Client: The target is a DUF3775 domain-containing protein from Nostoc, possibly just one domain of it. The site spans several helices and their connecting loops.

Target sequence: MDYVQLIEPIIEFLIERQTSNTPINTLSEYINNLSSGETVEAIALMVLGRGDSGRQPSDFLELVKEAQGVERHYLVEKSLLAKYLRSGLEKLNLH

Starting antibody variable domains: VH: EVQLQESGAELMKPGASVKISCKATGYSIDGGITEWIKQRPGHSLEWIGEIDANDGEAYYNEKVKGKVTFTADASSNTAYMQLSSLTSEDSAVYYCAREEFSGLYWGQGTTLTVSS VL: DIELTQSPATLSVTPGDSVSLSCRASQSVDKILHWYQQKSHESPRLLIKYGDILESGIPSRFSGSGSGTDFTLSINSVETEDFGVYFCQQRGGFPHTFGGGTKLDIK

Modelled complex:
């Protein structure tokens, strides 16, 4: 999985939203077109970056398993999504 | 087994400041987000904002700008919300909430009464 | 801010009736709309997430539908424990906002 290719468009949409009043529909449209595998890994990256319950990079495969069946819009509702996705990539040494 | 215990009811005078606490058990607050929600009597719920306890970064509803400050103390596993320059409009029940990956947990609410 | 308009404001029914509660958003929230029940002196209880996903532990007589701007919470055969106030919440835009609520009363 090319995590930078997966995450880059999400981060671009979120940078645009920082100017306020950015419509939700463009990010939601991108998220709606992800495969289930891409969705699960994006959610796992976000949770790793956020550090829920002290999660470490070695927990990433477990996070991917836990993200199975999670509603894909979970990503869209996070106010700090870009921060967490970047942190997740950094923790996995993918930048 | 995740629980959020909020501080007890507060009776305050206009112009004062108050600090409401939200103590977590069953998880560490520095690994996630604590949200704060206001409910005035007979009114709907109002999202006040959230704090990432890991680095103290907070996001506030614009409507509460300058009124509210969030903090968190990992050593006591407690999040705080301070309200300043209290008015009667601040009289409400205040909830803390924690979103985990698989669930949403609410405190029992703290009733704040501001009376002249 | 994204405004959520709930209707009706109050709904009086007899146990056993089926009801539908409306939530309309001022702009699209996609599927990122959640429904809560709040009884007197209690914290809100999540019922439906993302428009139509039933939360674990919630009775199957509750269901949700809708996407975009128009959402519905349905209760099939209302029971006495269902009386209270129902709120919708959007988390698709910031700030997150709630509707004004629908009070479900016994007739």
């Amino acid at each position: 999985m090319d995590y930078v290719q997966l995450i880059e468009p999400i981060i671009e949409f979120l940078i645009e939203r920082q100017t306020s009043n950015t419509p939700i529909n463009t990010l939601s449209e991108y998220i709606n077109n992800l495969s289930s595998g891409e969705t699960v890994e994006a959610i796992a990256l976000m949770v790793l970056g956020r550090g829920d319950s002290g999660r470490q990079p070695s927990d990433f495969l477990e996070l991917v398993k836990e993200a199975q069946g999670v509603e894909r819009h979970y990503l869209v509702e996070k106010s700090l999504l870009a921060k967490y996705l970047r942190s997740g990539l950094e923790k996995l040494n993918l930048h | 087994e995740v629980q959020l215990q909020e501080s007890g009811a507060e009776l305050m005078k206009p112009g004062a400041s108050v600090k409401i606490s939200c103590k977590a058990t069953g998880y560490s607050i520095d690994g996630g987000i604590t949200e704060w929600i206001k409910q005035r009597p007979g009114h709907s719920l109002e999202w006040i904002g959230e704090i990432d306890a890991n680095d103290g970064e907070a996001y506030y509803n614009e409507k509460v700008k300058g009124k509210v400050t969030f903090t968190a103390d990992a050593s006591s596993n407690t999040a705080y919300m301070q309200l300043s320059s209290l008015t009667s409009e601040d009289s409400a029940v205040y909830y803390c909430a924690r979103e985990e990956f698989s669930g949403l947990y609410w405190g029992q609410g703290t009733t704040l009464t501001v009376s002249s | 801010d994204i405004e959520l308009t709930q209707s009706p404001a109050t709904l009086s029914v007899t146990p056993g009736d089926s009801v539908s509660l409306s939530c309309r958003a001022s702009q699209s929230v996609d599927k990122i709309l959640h429904w809560y029940q709040q009884k007197s002196h209690e914290s809100p209880r999540l019922l439906i997430k993302y428009g139509d996903i039933l939360e674990s532990g919630i009775p199957s007589r509750f269901s949700g539908s809708g996407s975009g701007t128009d959402f519905t919470l349905s209760i099939n055969s209302v029971e006495t424990e269902d009386f209270g106030v129902y709120f919708c919440q959007q988390r698709g835009g910031f700030p997150h906002t709630f509707g004004g609520g629908t009070k479900l009363d016994i007739k």

What holds them together?

Consultant: All structures and binding effects here are computed, not measured. Numbering is sequential along each chain, and residues without a heavy-chain or light-chain label are the target's. The light chain surrounds His73 and Glu77, heavy-chain Phe101 rests on a largely hydrophobic patch, and heavy-chain acids pair with Lys78 and Lys83. This design is our initial reference.

Client: What happens with heavy-chain Gly32→Pro + Phe101→Trp and light-chain Ser28→Arg + Asp30→Tyr?

Consultant: Predicted binding is about the same, so the reference stays. The tryptophan keeps Ile43, Val47, Val70 and Tyr74 but loses Glu66 and Ala67. The tyrosine trades hydrogen bonds with Ser28, Asn32 and His73 for one with Glu29. The proline meets Arg50, and the arginine only grazes Ile24. Gains and losses may cancel.

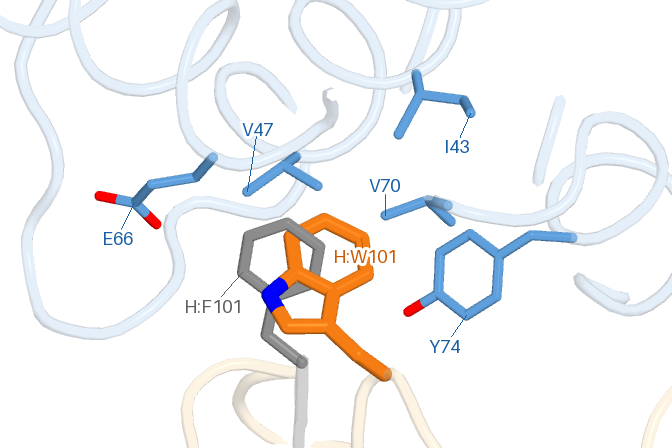
Heavy-chain Phe101→Trp near Val47 and Tyr74, old binder overlaid on the new pose; close-ups show old side chains gray, new ones orange and target residues blue. Only one of the repeated predictions is pictured each time, with dashes for its possible hydrogen bonds; the description keeps to bonds found in a majority of the models.

Client: And heavy-chain Arg98→Pro + Phe101→Ile?

Consultant: The modelled interaction is essentially unchanged, as is the reference. Heavy-chain position 98 makes no steady contact either way. The smaller isoleucine retains only Val70 and Tyr74, suggesting this patch accepts different hydrophobic shapes.

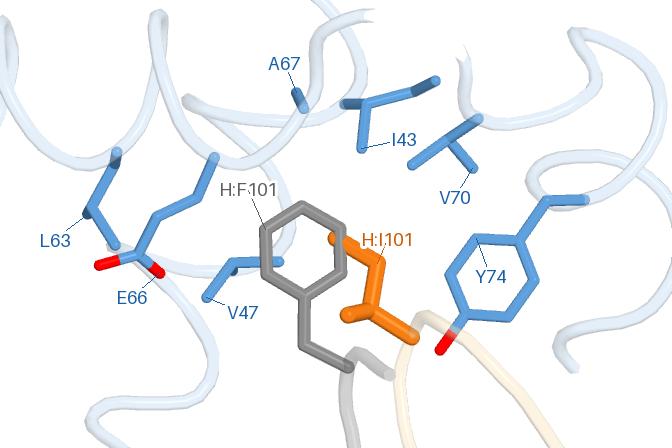
Heavy-chain Phe101→Ile near Val70 and Tyr74.

Client: What about light-chain Asp30→Glu + Tyr50→Gln + Arg91→Tyr + Phe94→Leu?

Consultant: Predicted binding is much weaker. In the reference, light-chain Tyr50 and Arg91 both bond to Glu77, the aspartate bonds around His73, and the phenylalanine lies against Lys78 and Ser79. The variant has no reliable pose, so its contacts cannot explain the loss.

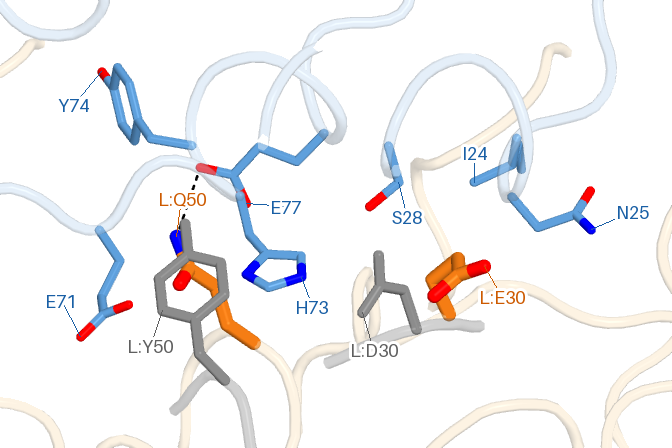
Light-chain Asp30→Glu + Tyr50→Gln near Ser28, His73 and Glu77.

Client: How about heavy-chain Asp55→Gln + Tyr59→Asn and light-chain Tyr50→Glu + Gly93→Glu?

Consultant: The modelled interaction gets far weaker, and its geometry is uncertain. The changes remove a salt-bridge partner for Lys83 and the rings against Ser79 and His73. Adding acid near Glu71 and Glu77 could also cause repulsion.

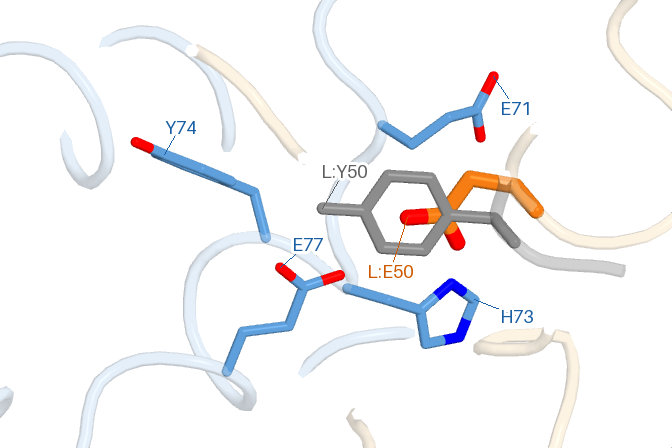
Light-chain Tyr50→Glu near Glu71, His73 and Glu77.

Client: What does light-chain Ile32→Val + Gly92→Phe do?

Consultant: It makes predicted binding stronger and becomes the reference. The glycine only brushes Arg17 and Ile24, whereas the phenylalanine packs against Ile24, Asn25, Ser28 and Val76. The valine keeps His73 and swaps Val76 for Glu77. Covering unused surface plausibly helps, though the changes are not separated.

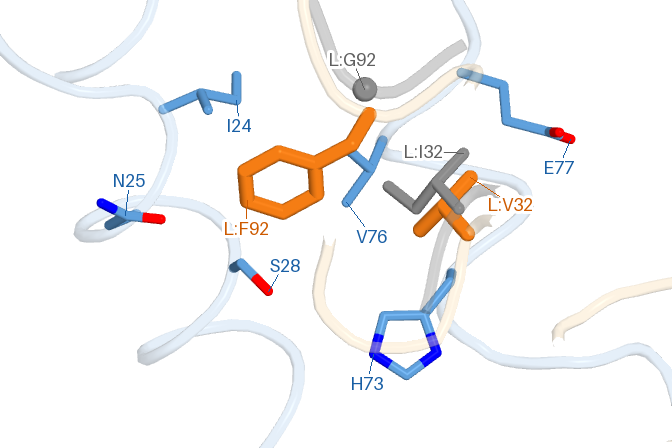
Light-chain Gly92→Phe + Ile32→Val near Ile24, His73 and Val76.

Client: And heavy-chain Ile33→Val + Asp52→Ser?

Consultant: The modelled interaction gets stronger, and both changes carry forward. The aspartate's bonds to Lys83 and Tyr84 go, but both new residues pack against Arg50, which the isoleucine scarcely reaches. Heavy-chain Asn54 gains a hydrogen bond to Gly51's backbone, and heavy-chain Asp55 one to Tyr84. Smaller side chains may let these loops settle closer.

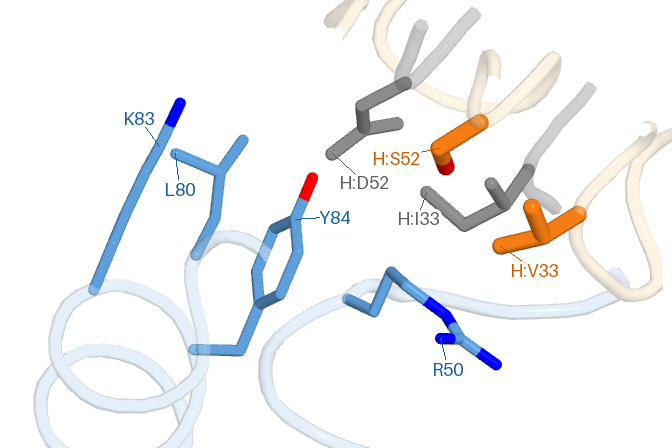
Heavy-chain Asp52→Ser + Ile33→Val near Arg50, Lys83 and Tyr84.

Client: How does heavy-chain Ser102→Lys with light-chain Phe94→Leu fare?

Consultant: Predicted binding is weaker. The lysine reaches Glu66's backbone, where the serine has no steady contact, and the leucine keeps Ser79 while trading Lys78 for Arg17. Heavy-chain Asn54 loses its backbone partners, Arg50 and Gly51, which may outweigh the gains.

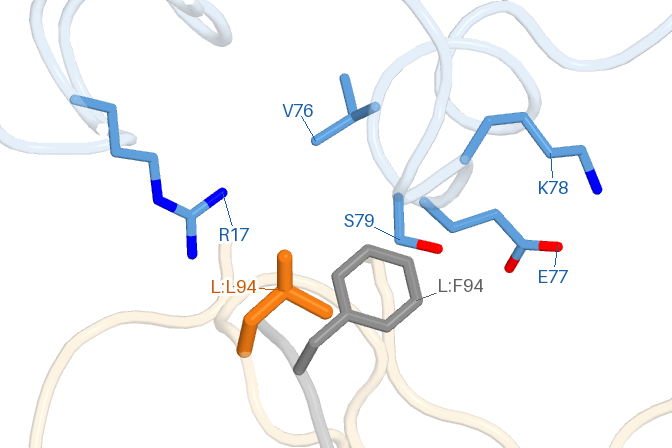
Light-chain Phe94→Leu near Arg17, Lys78 and Ser79.

Client: What about heavy-chain Ser28→Gly + Asp30→Asn?

Consultant: This variant has a weaker modelled interaction. The asparagine preserves the backbone hydrogen bond to Ser53 and adds packing there, while the glycine hardly touches it. Heavy-chain Asp55 loses Tyr84, a possible indirect cost.

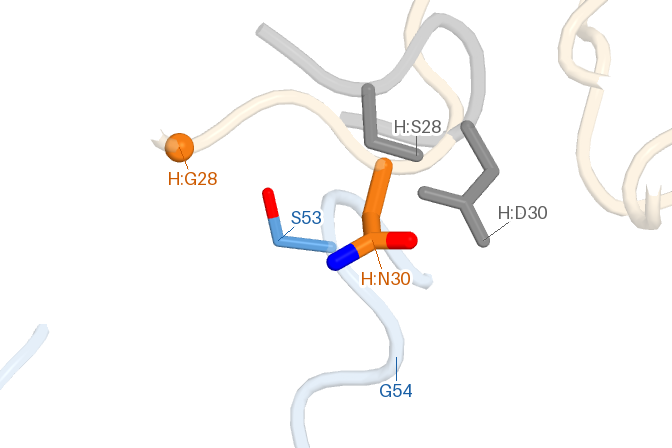
Heavy-chain Asp30→Asn + Ser28→Gly near Ser53.

Client: And heavy-chain Asp30→Ile + Tyr59→Ala with light-chain Asp30→Tyr + Tyr50→Leu?

Consultant: Predicted binding becomes much weaker. The pose shifts, and none of the new residues holds a steady contact. Hydrogen bonds to Ser53, His73 and Glu77 disappear, along with ring packing on Ser79. These mostly nonpolar replacements seem ill suited to such polar partners.

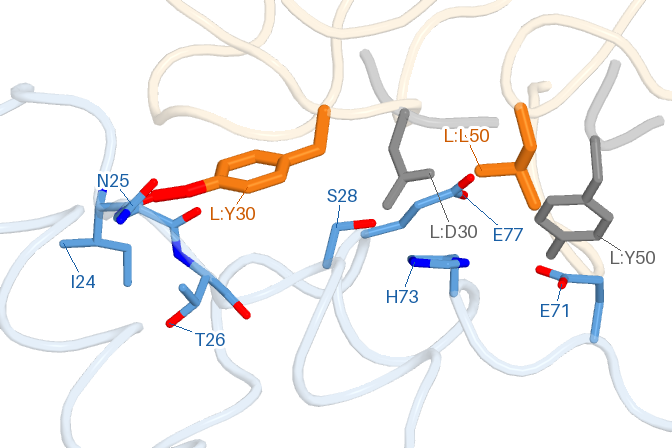
Light-chain Asp30→Tyr + Tyr50→Leu near Ser28, His73 and Glu77.

Client: What comes of heavy-chain Ser28→Gly + Ile29→Ser?

Consultant: The modelled interaction gets weaker. Neither original residue has a steady contact; the glycine's backbone now bonds to Ser53, while the new serine stays unengaged. Heavy-chain Asp55 again loses Tyr84, but with gains elsewhere, the contacts give no clear explanation.

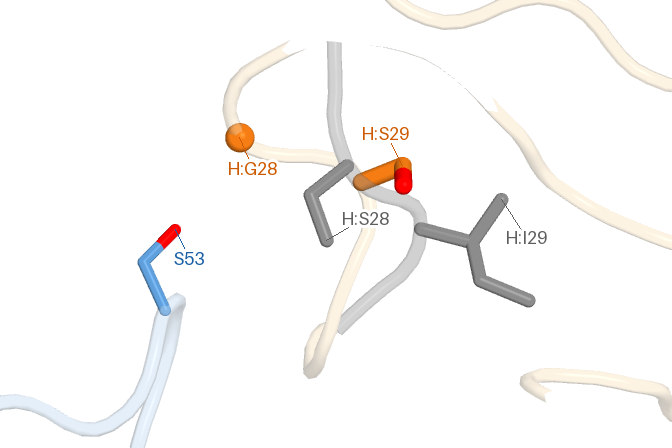
Heavy-chain Ser28→Gly + Ile29→Ser near Ser53.

Client: How about heavy-chain Ser52→Asp + Asn54→Lys?

Consultant: Predicted binding comes out weaker. The restored aspartate regains Lys83 and Tyr84 but gives up Arg50 packing. The lysine only skims Arg50, losing the asparagine's bonds to the Arg50 and Gly51 backbone. Holding that loop may matter more than an extra salt bridge.

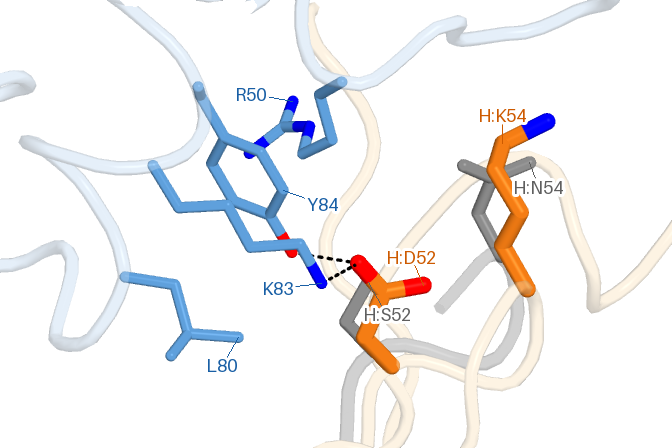
Heavy-chain Asn54→Lys + Ser52→Asp near Arg50 and Lys83, old binder overlaid on the new pose.

Client: And light-chain Tyr50→Ile + Arg91→Trp?

Consultant: The modelled interaction is far weaker, and the pose moves. The isoleucine merely brushes Val70 and Glu71, abandoning the tyrosine's hold on His73 and Glu77. The tryptophan packs against Glu77 but cannot form the arginine's salt bridge. That carboxylate loses two polar partners, probably a heavy cost.

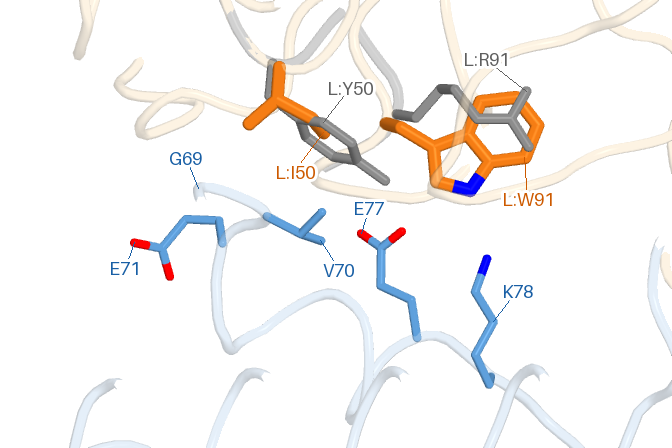
Light-chain Tyr50→Ile + Arg91→Trp near Glu71 and Glu77, old binder overlaid on the new pose.

Client: What does heavy-chain Gly31→Arg with light-chain Arg91→His give?

Consultant: Weaker predicted binding. Like the glycine, the new arginine only grazes Asp52 and Ser53, plus Glu66. The histidine offers Glu77 a hydrogen bond in place of a salt bridge. Being mostly uncharged, it likely complements that acid less well.

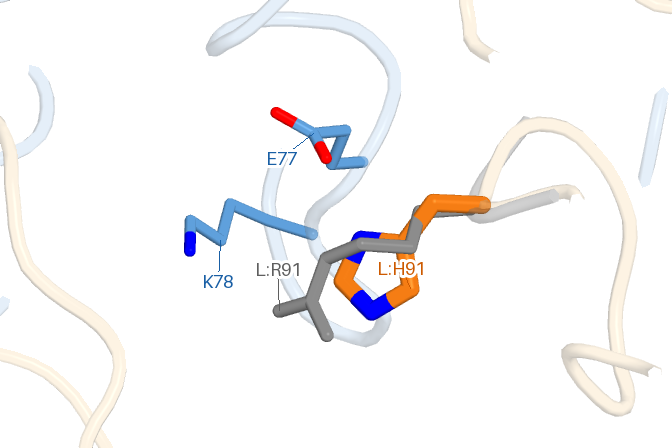
Light-chain Arg91→His near Glu77 and Lys78.

Client: And light-chain Tyr50→Glu + Arg91→Thr?

Consultant: The modelled interaction gets much weaker. The glutamate keeps only Glu71 packing and puts negative charge beside Glu77. The threonine hydrogen-bonds to Glu77, but the salt bridge is gone, as is light-chain His96's bond to its backbone. Repulsion apparently replaces attraction.

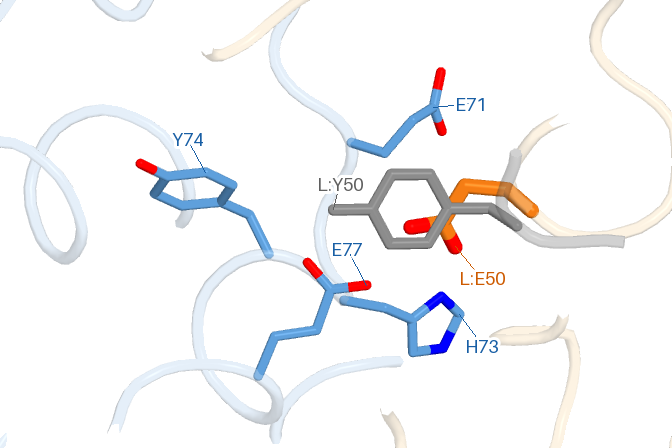
Light-chain Tyr50→Glu near Glu71, His73 and Glu77.

Client: What about heavy-chain Asp30→Glu and light-chain Asp30→Arg + Phe92→Tyr + Phe94→Asn?

Consultant: Predicted binding is far weaker. The tyrosine only skims Ser28, losing the phenylalanine's Ile24 and Val76 packing. The other replacements make no steady contact, giving up Ser53, the hydrogen bonds around His73, and packing on Lys78 and Ser79. No single change can be blamed.

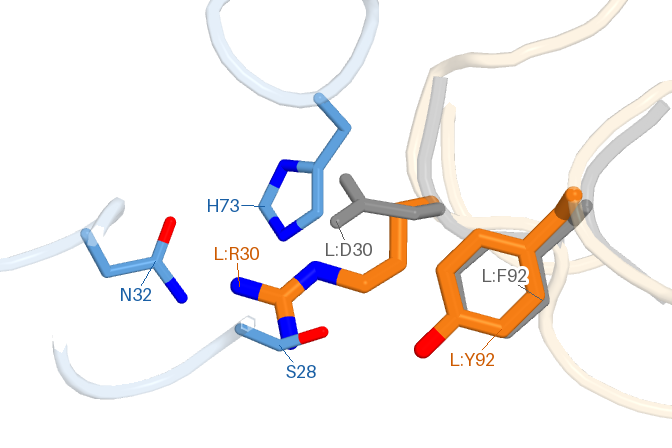
Light-chain Asp30→Arg + Phe92→Tyr near Ser28, Asn32 and His73, old binder overlaid on the new pose.

Client: And heavy-chain Ile29→Ser + Asn54→Lys with light-chain Phe94→Leu + His96→Arg?

Consultant: The modelled interaction gets stronger, making this the reference. The pose shifts: the serine packs against Arg50 and Asp52, and its neighbours bond backbone to backbone with Arg50 and Gly51. The lysine leaves that loop and sits near the like-charged Lys91. The leucine keeps only Ser79. The arginine retains the bond to Glu77's backbone, and its charge may suit that area. The other three changes each appear in variants with weaker predicted binding, so context seems to matter, but the arginine is never tested alone.

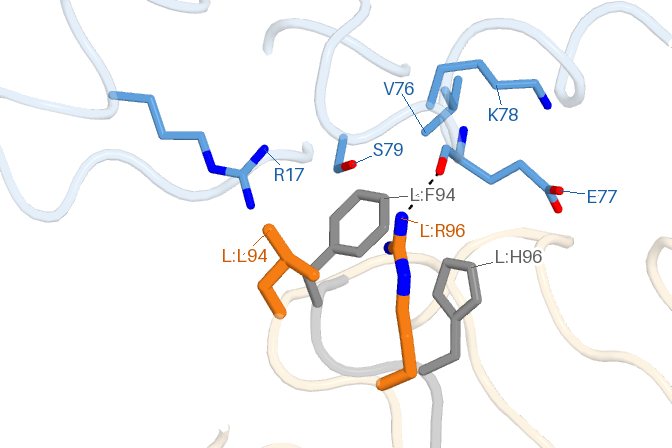
Light-chain Phe94→Leu + His96→Arg near Glu77 and Ser79.

Client: Which design is best overall?

Consultant: That last variant, with a confidently modelled interface and much stronger predicted binding than the start. It carries heavy-chain Ile29→Ser + Ile33→Val + Asp52→Ser + Asn54→Lys and light-chain Ile32→Val + Gly92→Phe + Phe94→Leu + His96→Arg.

Final sequences: VH: EVQLQESGAELMKPGASVKISCKATGYSSDGGVTEWIKQRPGHSLEWIGEISAKDGEAYYNEKVKGKVTFTADASSNTAYMQLSSLTSEDSAVYYCAREEFSGLYWGQGTTLTVSS VL: DIELTQSPATLSVTPGDSVSLSCRASQSVDKVLHWYQQKSHESPRLLIKYGDILESGIPSRFSGSGSGTDFTLSINSVETEDFGVYFCQQRFGLPRTFGGGTKLDIK

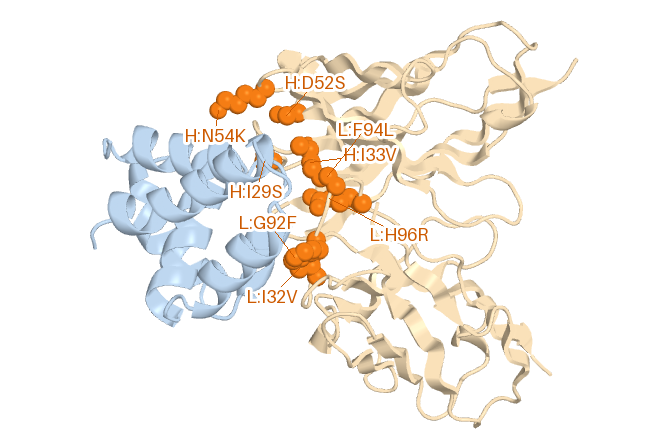
The final complex, target pale blue and binder pale orange, with side chains that differ from the start as orange spheres.

Client: So what does this target want?

Consultant: The predictions favor surrounding Glu77 with hydrogen-bond donors and positive charge: light-chain His34, Tyr50, Arg91 and Arg96. Every variant replacing that tyrosine or light-chain Arg91 has weaker predicted binding, though always alongside other changes.

They also favor a ring at light-chain 92 against Ile24 and Val76, as phenylalanine provides, and a hydrophobic side chain at heavy-chain 101 against Val70 and Tyr74. Small residues at heavy-chain 29, 33 and 52 accompany closer contact with the Arg50 loop. Acids at heavy-chain 55 and 57 pair with Lys83, and heavy-chain Glu99 with Arg50 and Lys78. Light-chain Asp30 bonds around His73, although one variant tolerates tyrosine there.

Avoid an acid at light-chain 50, stripping Glu77 of polar partners, and disturbing several established contacts at once.